# Mutating a minibinder against the antitoxin HicB

A phenylalanine stands out on one helix of the antitoxin HicB, in a site that combines nonpolar side chains on helices and strands with acidic loops. An 89-residue minibinder meets this site with its third and fourth helices. All structures and binding effects described here are inferred by computation, and none has been observed experimentally.

Target sequence: MRYPVTLTPAPEGGYMVSFVDIPEALTQGETVAEAMEAAKDALLTAFDFYFEDNELIPLPSPLNSHDHFIEVPLSVASKVLLLNAFLQSEITQQELARRIGKPKQEITRLFNLHHATKIDAVQLAAKALGKELSLVMV

Starting binder sequence: FLEDLDDFTLEEWEELLDELREELEEELEDDDDDEERRKLRLFLLIIEDIKDIIKEHGSPKKIRRAMRVVNRVFPREFDEFMRRRRRRR

Modelled complex:
């Protein structure tokens, strides 16, 4: 899961950071390296607010061969996919908890990026939504 | 801070962004520090990008999320602006 990053040089130095897919992830950095660090932080922060707002997270556009990009950590990427599947199902977290046989508090943790979640728990929730996560070595 | 703005309409967001831009432009006129002036100009460019979100998406929630992200880069300027705005009201 790789989001393209636009680095725009500012007239007086530094770089403006923007994402075509996540327009809310706006920041800046002094150098390319600092701008890319800030870009990752801005993207993950924007994701936190999407989770908070219960809104579908746009998936990344295709990369061109010379694009800068942020690779989303797999733990975060799996929760992003789960959030979108959950929102598209239009069920409640209480109903998802019932399908899995877990307390609602454990379901709430699935939709919190600051809570560590085992990948098998994410897969169990995905299957309860009629979806399946699969891994591909590339 | 931004929790008080949960119910802002697009028009209220546009007004807030225009007030913020005007205050930053005034601060630029008075500031002699080159590094501080550069930071203020970057913030002004970010404000223009947020205004483009208004034009392209028309979503108060998207604007609010963008402002919450930007507040982490410019927390001092944002906090000071909102404090002054509250005192005027």

Each step makes one mutation in the binder and compares it with the working design, the best version so far.

## Step 1: isoleucine in place of Lys61

With isoleucine in place of Lys61, affinity will probably stay put. On binder helix 4, the lysine forms a salt bridge with target Glu55, while isoleucine only grazes target Asp53 and Glu55. The bridge appears dispensable, and lysine stays.

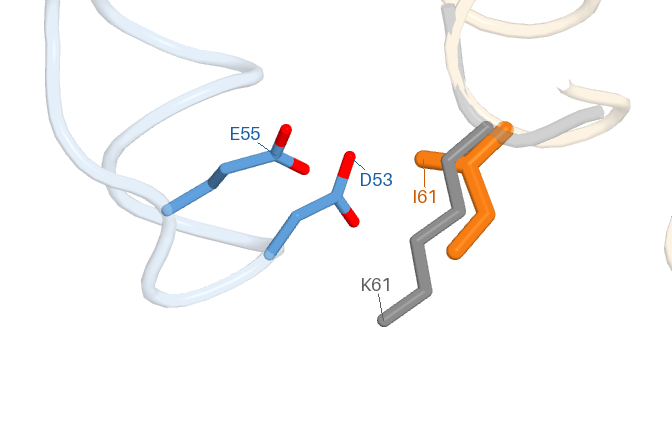
Isoleucine (orange) in place of binder Lys61 (gray), with target Asp53 and Glu55 (blue). These views use one predicted model apiece and draw its polar contacts as dashes; only those that persist from model to model count as bonds in the text.

## Step 2: alanine in place of Arg41

Engineered into the working design, alanine in place of Arg41 preserves predicted binding. This helix 3 position loses its salt bridge to target Glu12 but still touches that loop residue, as binder Arg38 now does too. The charge pair seems to add little, and the working design is unchanged.

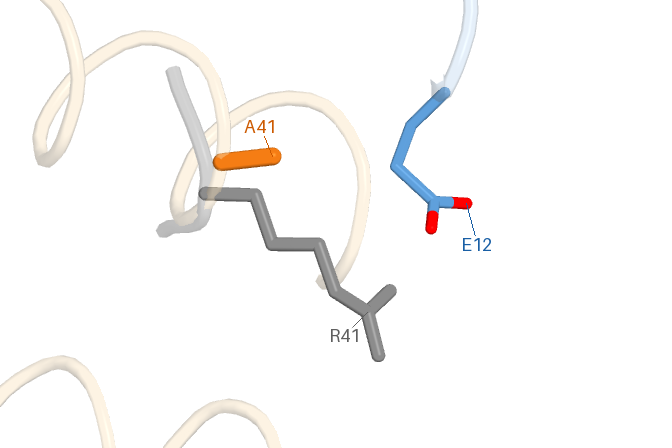
Alanine in place of binder Arg41, with target Glu12.

## Step 3: valine in place of Ile46

For valine in place of Ile46, we'd expect weaker binding than the working design's. From helix 3, isoleucine reaches target Met16, Leu26 and Thr27, whereas valine keeps only Leu26. Being one carbon shorter, it probably leaves this largely nonpolar patch underfilled. Isoleucine stays.

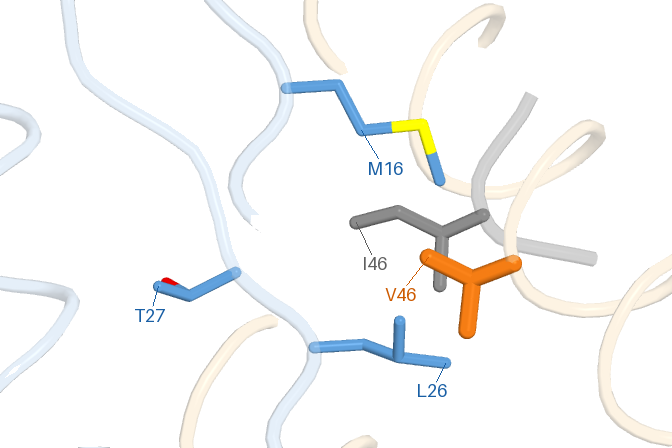
Valine in place of binder Ile46, with target Met16, Leu26 and Thr27.

## Step 4: lysine in place of Val69

With lysine in place of Val69, affinity will probably fall sharply. The valine, on helix 4, nestles against Ala42, Ala46 and Phe49 of the target helix. Lysine merely brushes target Glu24 and Phe49, and contacts elsewhere slip. A charge is likely a poor fit for this hydrophobic spot, and the mutation is dropped.

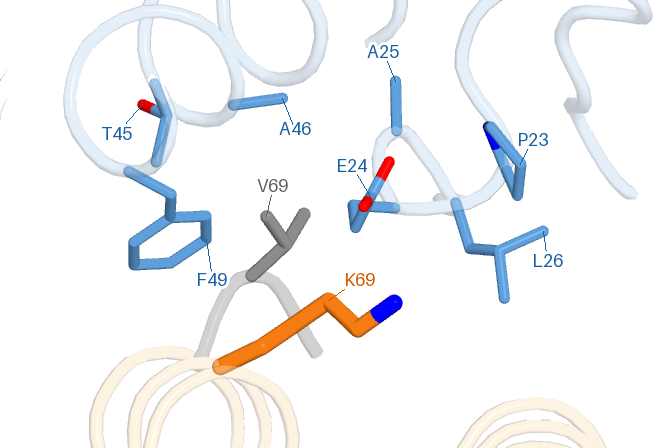
Lysine in place of binder Val69, with target residues including Glu24, Ala46 and Phe49.

## Step 5: tyrosine in place of Arg65

Tyrosine in place of Arg65 greatly loosens predicted binding. The helix 4 arginine lies against target Phe49 and Tyr50 and forms salt bridges with target Glu24, Asp53 and Glu55. Tyrosine keeps the aromatic contacts and hydrogen-bonds to Asp53 and the Phe49 backbone, but these apparently cannot replace a positive charge among the acids. Arginine stays.

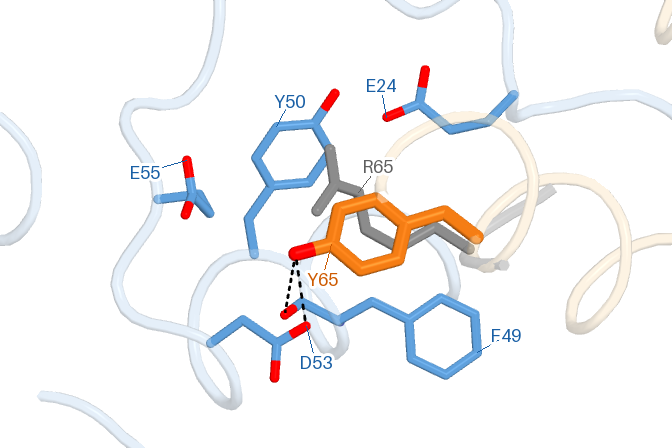
Tyrosine in place of binder Arg65, with target Glu24, Phe49, Tyr50, Asp53 and Glu55.

## Step 6: glutamine in place of Arg64

For glutamine in place of Arg64, we'd expect binding on par with the working design's. This helix 4 arginine only skims target Asp53, and glutamine makes no lasting contact, so there seems little to lose. Binder Lys61 switches its salt bridge from target Glu55 to Asp53. The mutation is not adopted.

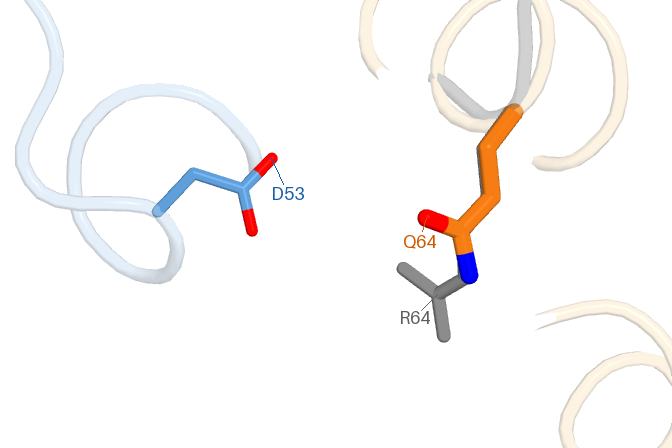
Glutamine in place of binder Arg64, with target Asp53.

## Step 7: lysine in place of Arg68

With lysine in place of Arg68, affinity will probably decrease. Both side chains reach from helix 4 to target Phe49, but only arginine forms a salt bridge with target Glu52. Its longer reach or its flat guanidinium group may suit this spot better, so it stays.

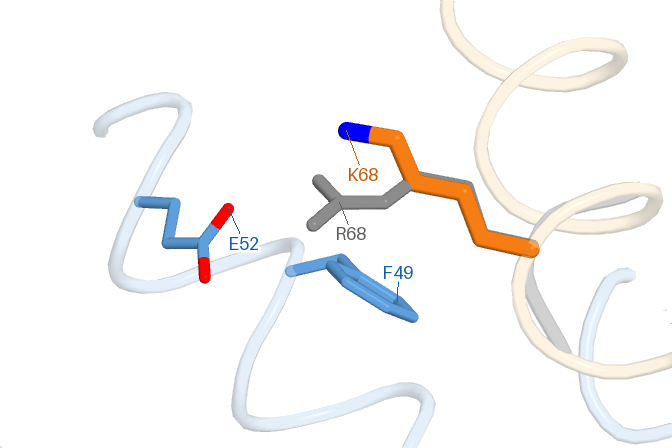
Lysine in place of binder Arg68, with target Phe49 and Glu52.

## Step 8: glutamate in place of Lys62

Introduced into the working design, glutamate in place of Lys62 loosens modelled binding. The helix 4 lysine rests against target Glu24, pairs with its charge and hydrogen-bonds to target Tyr50. Glutamate gives up these contacts and puts a negative charge near Glu24, probably turning attraction into repulsion. Lysine stays.

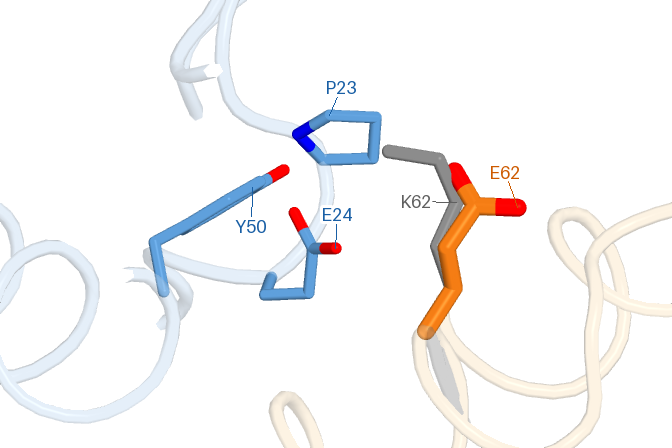
Glutamate in place of binder Lys62, with target Pro23, Glu24 and Tyr50.

## Step 9: leucine in place of Arg41

The variant with leucine in place of Arg41 is expected to bind about as well as the working design. Like alanine, leucine touches target Glu12 without a salt bridge. The extra nonpolar bulk finds no new partner and is not carried forward.

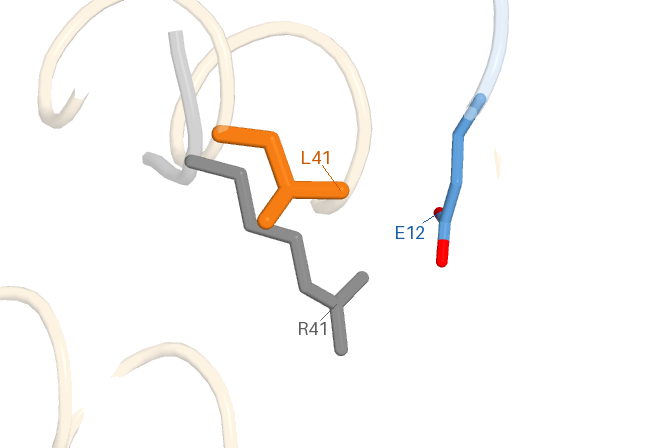
Leucine in place of binder Arg41, with target Glu12.

## Step 10: lysine in place of Arg64

With lysine in place of Arg64, affinity will probably hold steady. Lysine keeps the charge but loses the faint contact with target Asp53. Together with the glutamine result, this suggests a position at the margin of the interface. Arginine remains.

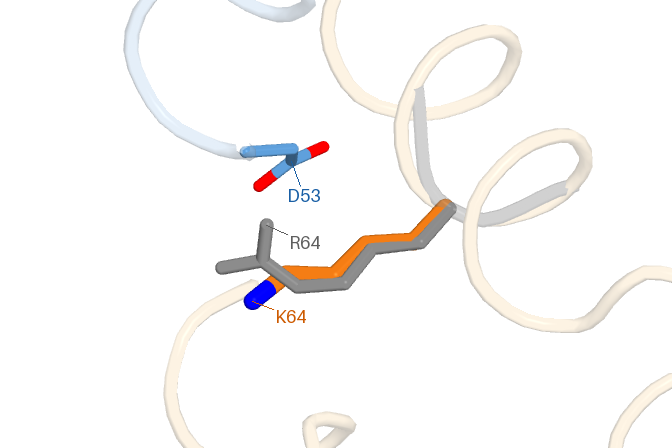
Lysine in place of binder Arg64, with target Asp53.

## Step 11: glycine in place of Arg65

Glycine in place of Arg65 severely weakens predicted binding. The modelled complex is too uncertain for its contacts to be read. Glycine removes the side chain that links the target's acidic and aromatic residues, and it may also destabilize helix 4. Arginine stays.

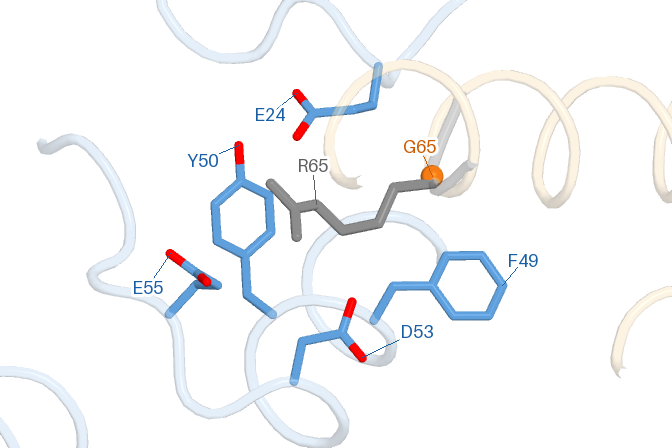
Glycine in place of binder Arg65, with target Glu24, Phe49, Tyr50, Asp53 and Glu55.

## Step 12: isoleucine in place of Val69

For isoleucine in place of Val69, we'd expect stronger binding than the working design's. Isoleucine keeps target Ala46 and Phe49 and trades Ala42 for Thr45, plausibly filling the space better while staying nonpolar. Elsewhere, binder Arg37 gains a salt bridge to target Glu12 and binder Arg68 loses its bridge to target Glu52, so that bridge alone may not explain step 7. This variant becomes the working design.

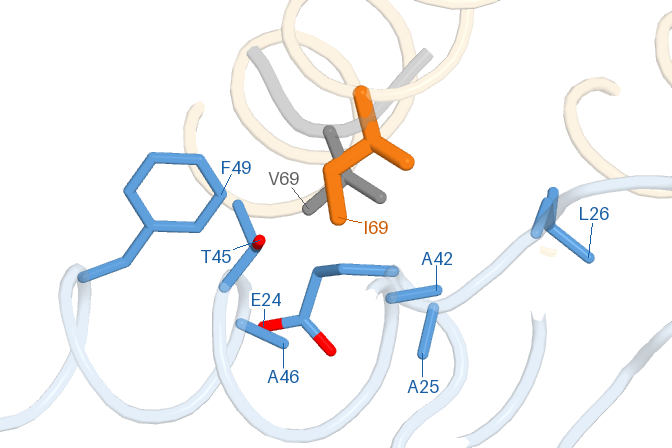
Isoleucine in place of binder Val69, with target residues including Ala42, Thr45, Ala46 and Phe49.

## Step 13: asparagine in place of His57

With asparagine in place of His57, affinity will probably drop. The helix 3 histidine leans on target Pro23, while asparagine finds no stable partner. Binder Lys62 also loses its polar links to target Glu24 and Tyr50, so the ring may help seat the binder against this loop. Histidine stays.

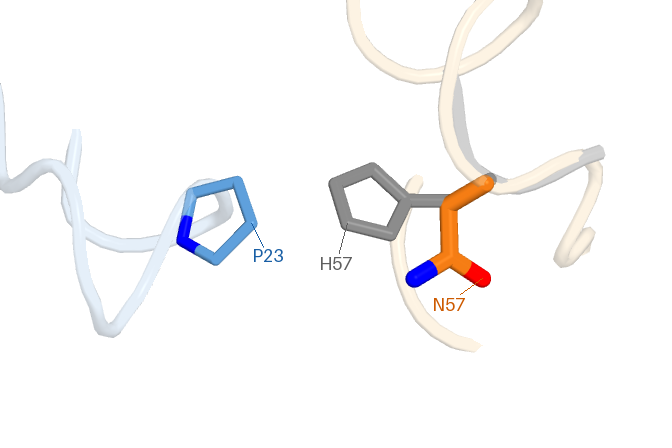
Asparagine in place of binder His57, with target Pro23.

## Step 14: threonine in place of Leu45

Built into the working design, threonine in place of Leu45 greatly loosens predicted binding. The helix 3 leucine spans Ala10 and Met16 on the target's strands. Threonine reaches only Met16, and binder Arg37 and Arg38 lose hold of target Glu12. A shorter, more polar residue with less helix propensity probably serves this surface poorly. Leucine stays.

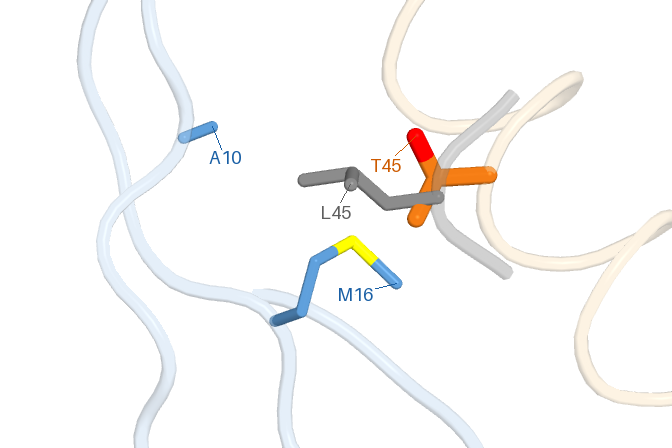
Threonine in place of binder Leu45, with target Ala10 and Met16.

## Step 15: phenylalanine in place of Leu42

For phenylalanine in place of Leu42, we'd expect much weaker binding. On helix 3, leucine fits against target Ala10, Tyr15 and Gln28. The ring keeps Gln28 and gains Met16 but loses the others, and binder Leu45 also parts from target Ala10. The bulk may push the helix out of position, so leucine stays.

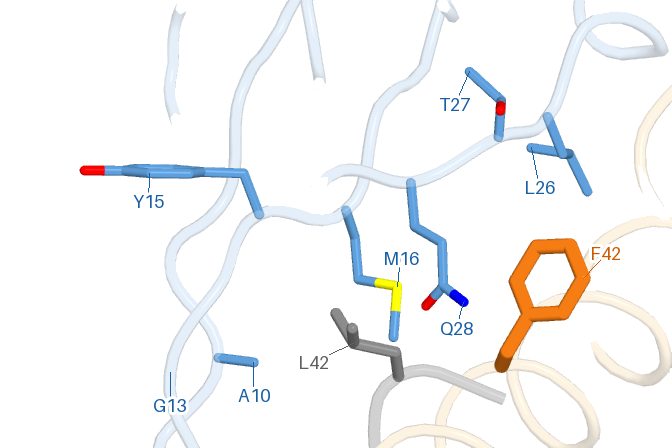
Phenylalanine in place of binder Leu42, with target residues including Ala10, Tyr15, Met16 and Gln28.

## Step 16: tyrosine in place of Arg41

With tyrosine in place of Arg41, affinity will probably stay about the same. Both residues lie against target Pro11 and Glu12, and only the salt bridge is lost. Small, aliphatic and aromatic replacements all appear tolerated here. The working design keeps arginine.

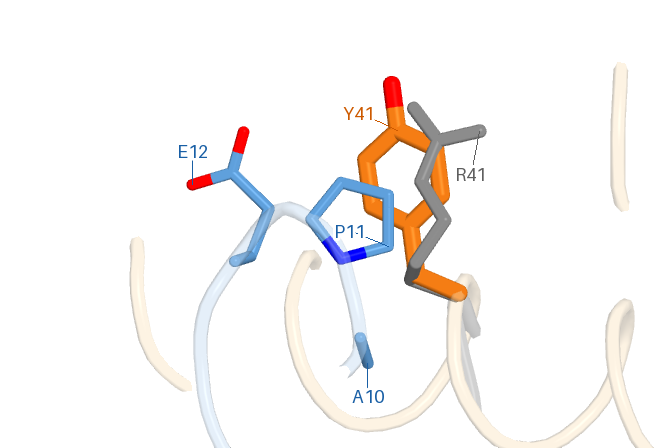
Tyrosine in place of binder Arg41, with target Ala10, Pro11 and Glu12.

## Step 17: asparagine in place of Lys62

Asparagine in place of Lys62 sharply loosens modelled binding. Short and neutral, it hardly reaches target Glu24 and lacks the bond to target Tyr50, while binder His57 loses target Pro23. Losing lysine's interactions thus seems costly even without repulsion, though the contacts do not explain why this drop exceeds glutamate's. Lysine stays.

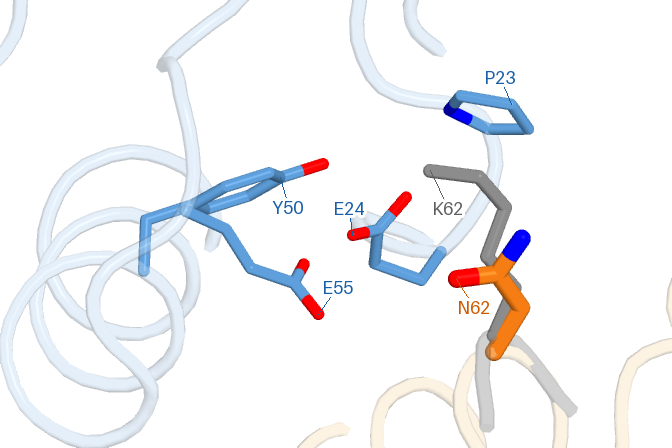
Asparagine in place of binder Lys62, with target Pro23, Glu24, Tyr50 and Glu55.

## Step 18: glutamate in place of Asp49

For glutamate in place of Asp49, we'd expect stronger binding than the working design's. The helix 3 aspartate touches target Met16 and Leu26. Glutamate keeps only Leu26, while binder Ile46 gains target Gln28. These contacts do not clearly explain the improvement, although glutamate's greater helix propensity may contribute. The mutation joins Ile69 in the working design.

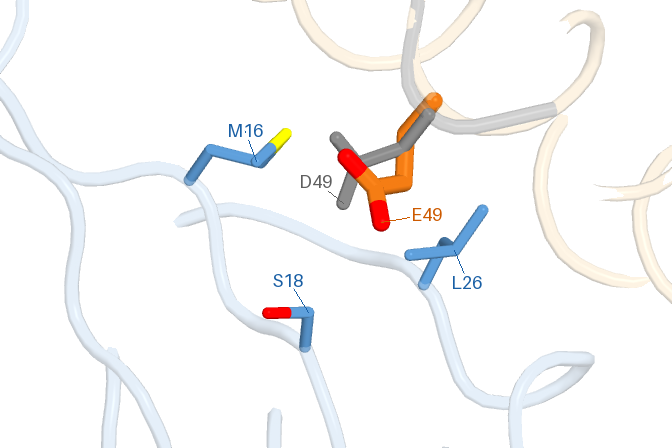
Glutamate in place of binder Asp49, with target Met16, Ser18 and Leu26.

## Step 19: isoleucine in place of Lys62

With isoleucine in place of Lys62, affinity will probably decrease. Isoleucine still rests against target Glu24 but can neither pair with its charge nor hydrogen-bond to target Tyr50. Nonpolar contact alone seems insufficient, and lysine stays.

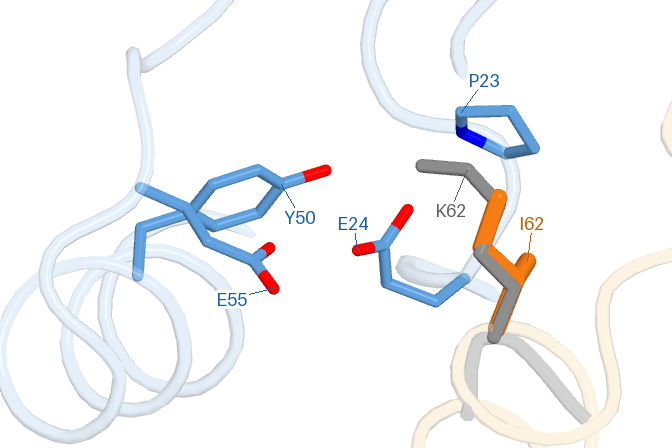
Isoleucine in place of binder Lys62, with target Pro23, Glu24, Tyr50 and Glu55.

## The resulting design

The best design carries isoleucine in place of Val69 and glutamate in place of Asp49. It is predicted to bind far better than the starting design, and its interface is modelled with confidence.

Final binder sequence: FLEDLDDFTLEEWEELLDELREELEEELEDDDDDEERRKLRLFLLIIEEIKDIIKEHGSPKKIRRAMRIVNRVFPREFDEFMRRRRRRR

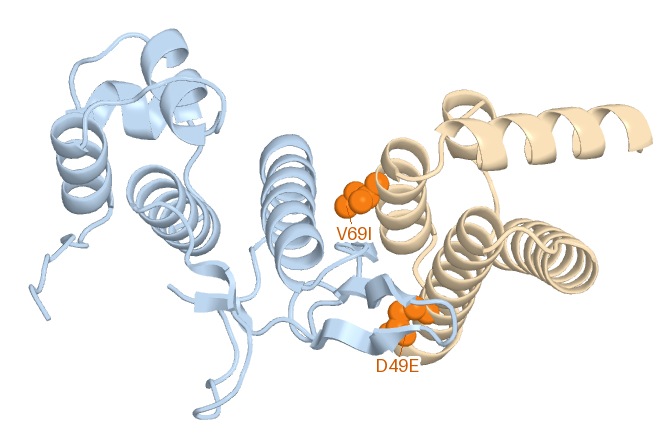
The final complex, with the target pale blue, the binder pale orange and the mutated side chains as orange spheres.

## What HicB wants from a binder

The predictions favor closely fitted aliphatic side chains over the target's nonpolar surfaces. On binder helix 3, Leu42, Leu45 and Ile46 cover the region around target Ala10, Met16, Leu26 and Gln28. On helix 4, binder Ile69 meets target Thr45, Ala46 and Phe49. They disfavor an aromatic ring at binder position 42, shorter residues at 45 and 46, and lysine at 69.

Near target Glu24, they favor long, positively charged side chains. Binder Lys62 links Glu24 to target Tyr50, and binder Arg65 bridges it to target Asp53 and Glu55. Every neutral or acidic replacement tried at these positions weakens predicted binding. In the binder, arginine is also preferred to lysine at 68, histidine to asparagine at 57, and glutamate to aspartate at 49.

Binder positions 41, 61 and 64 tolerate the mutations tried, even where a salt bridge is lost. They look like the safest places for variation, while the aliphatic contacts and the charges around target Glu24 are the features the predictions favor keeping.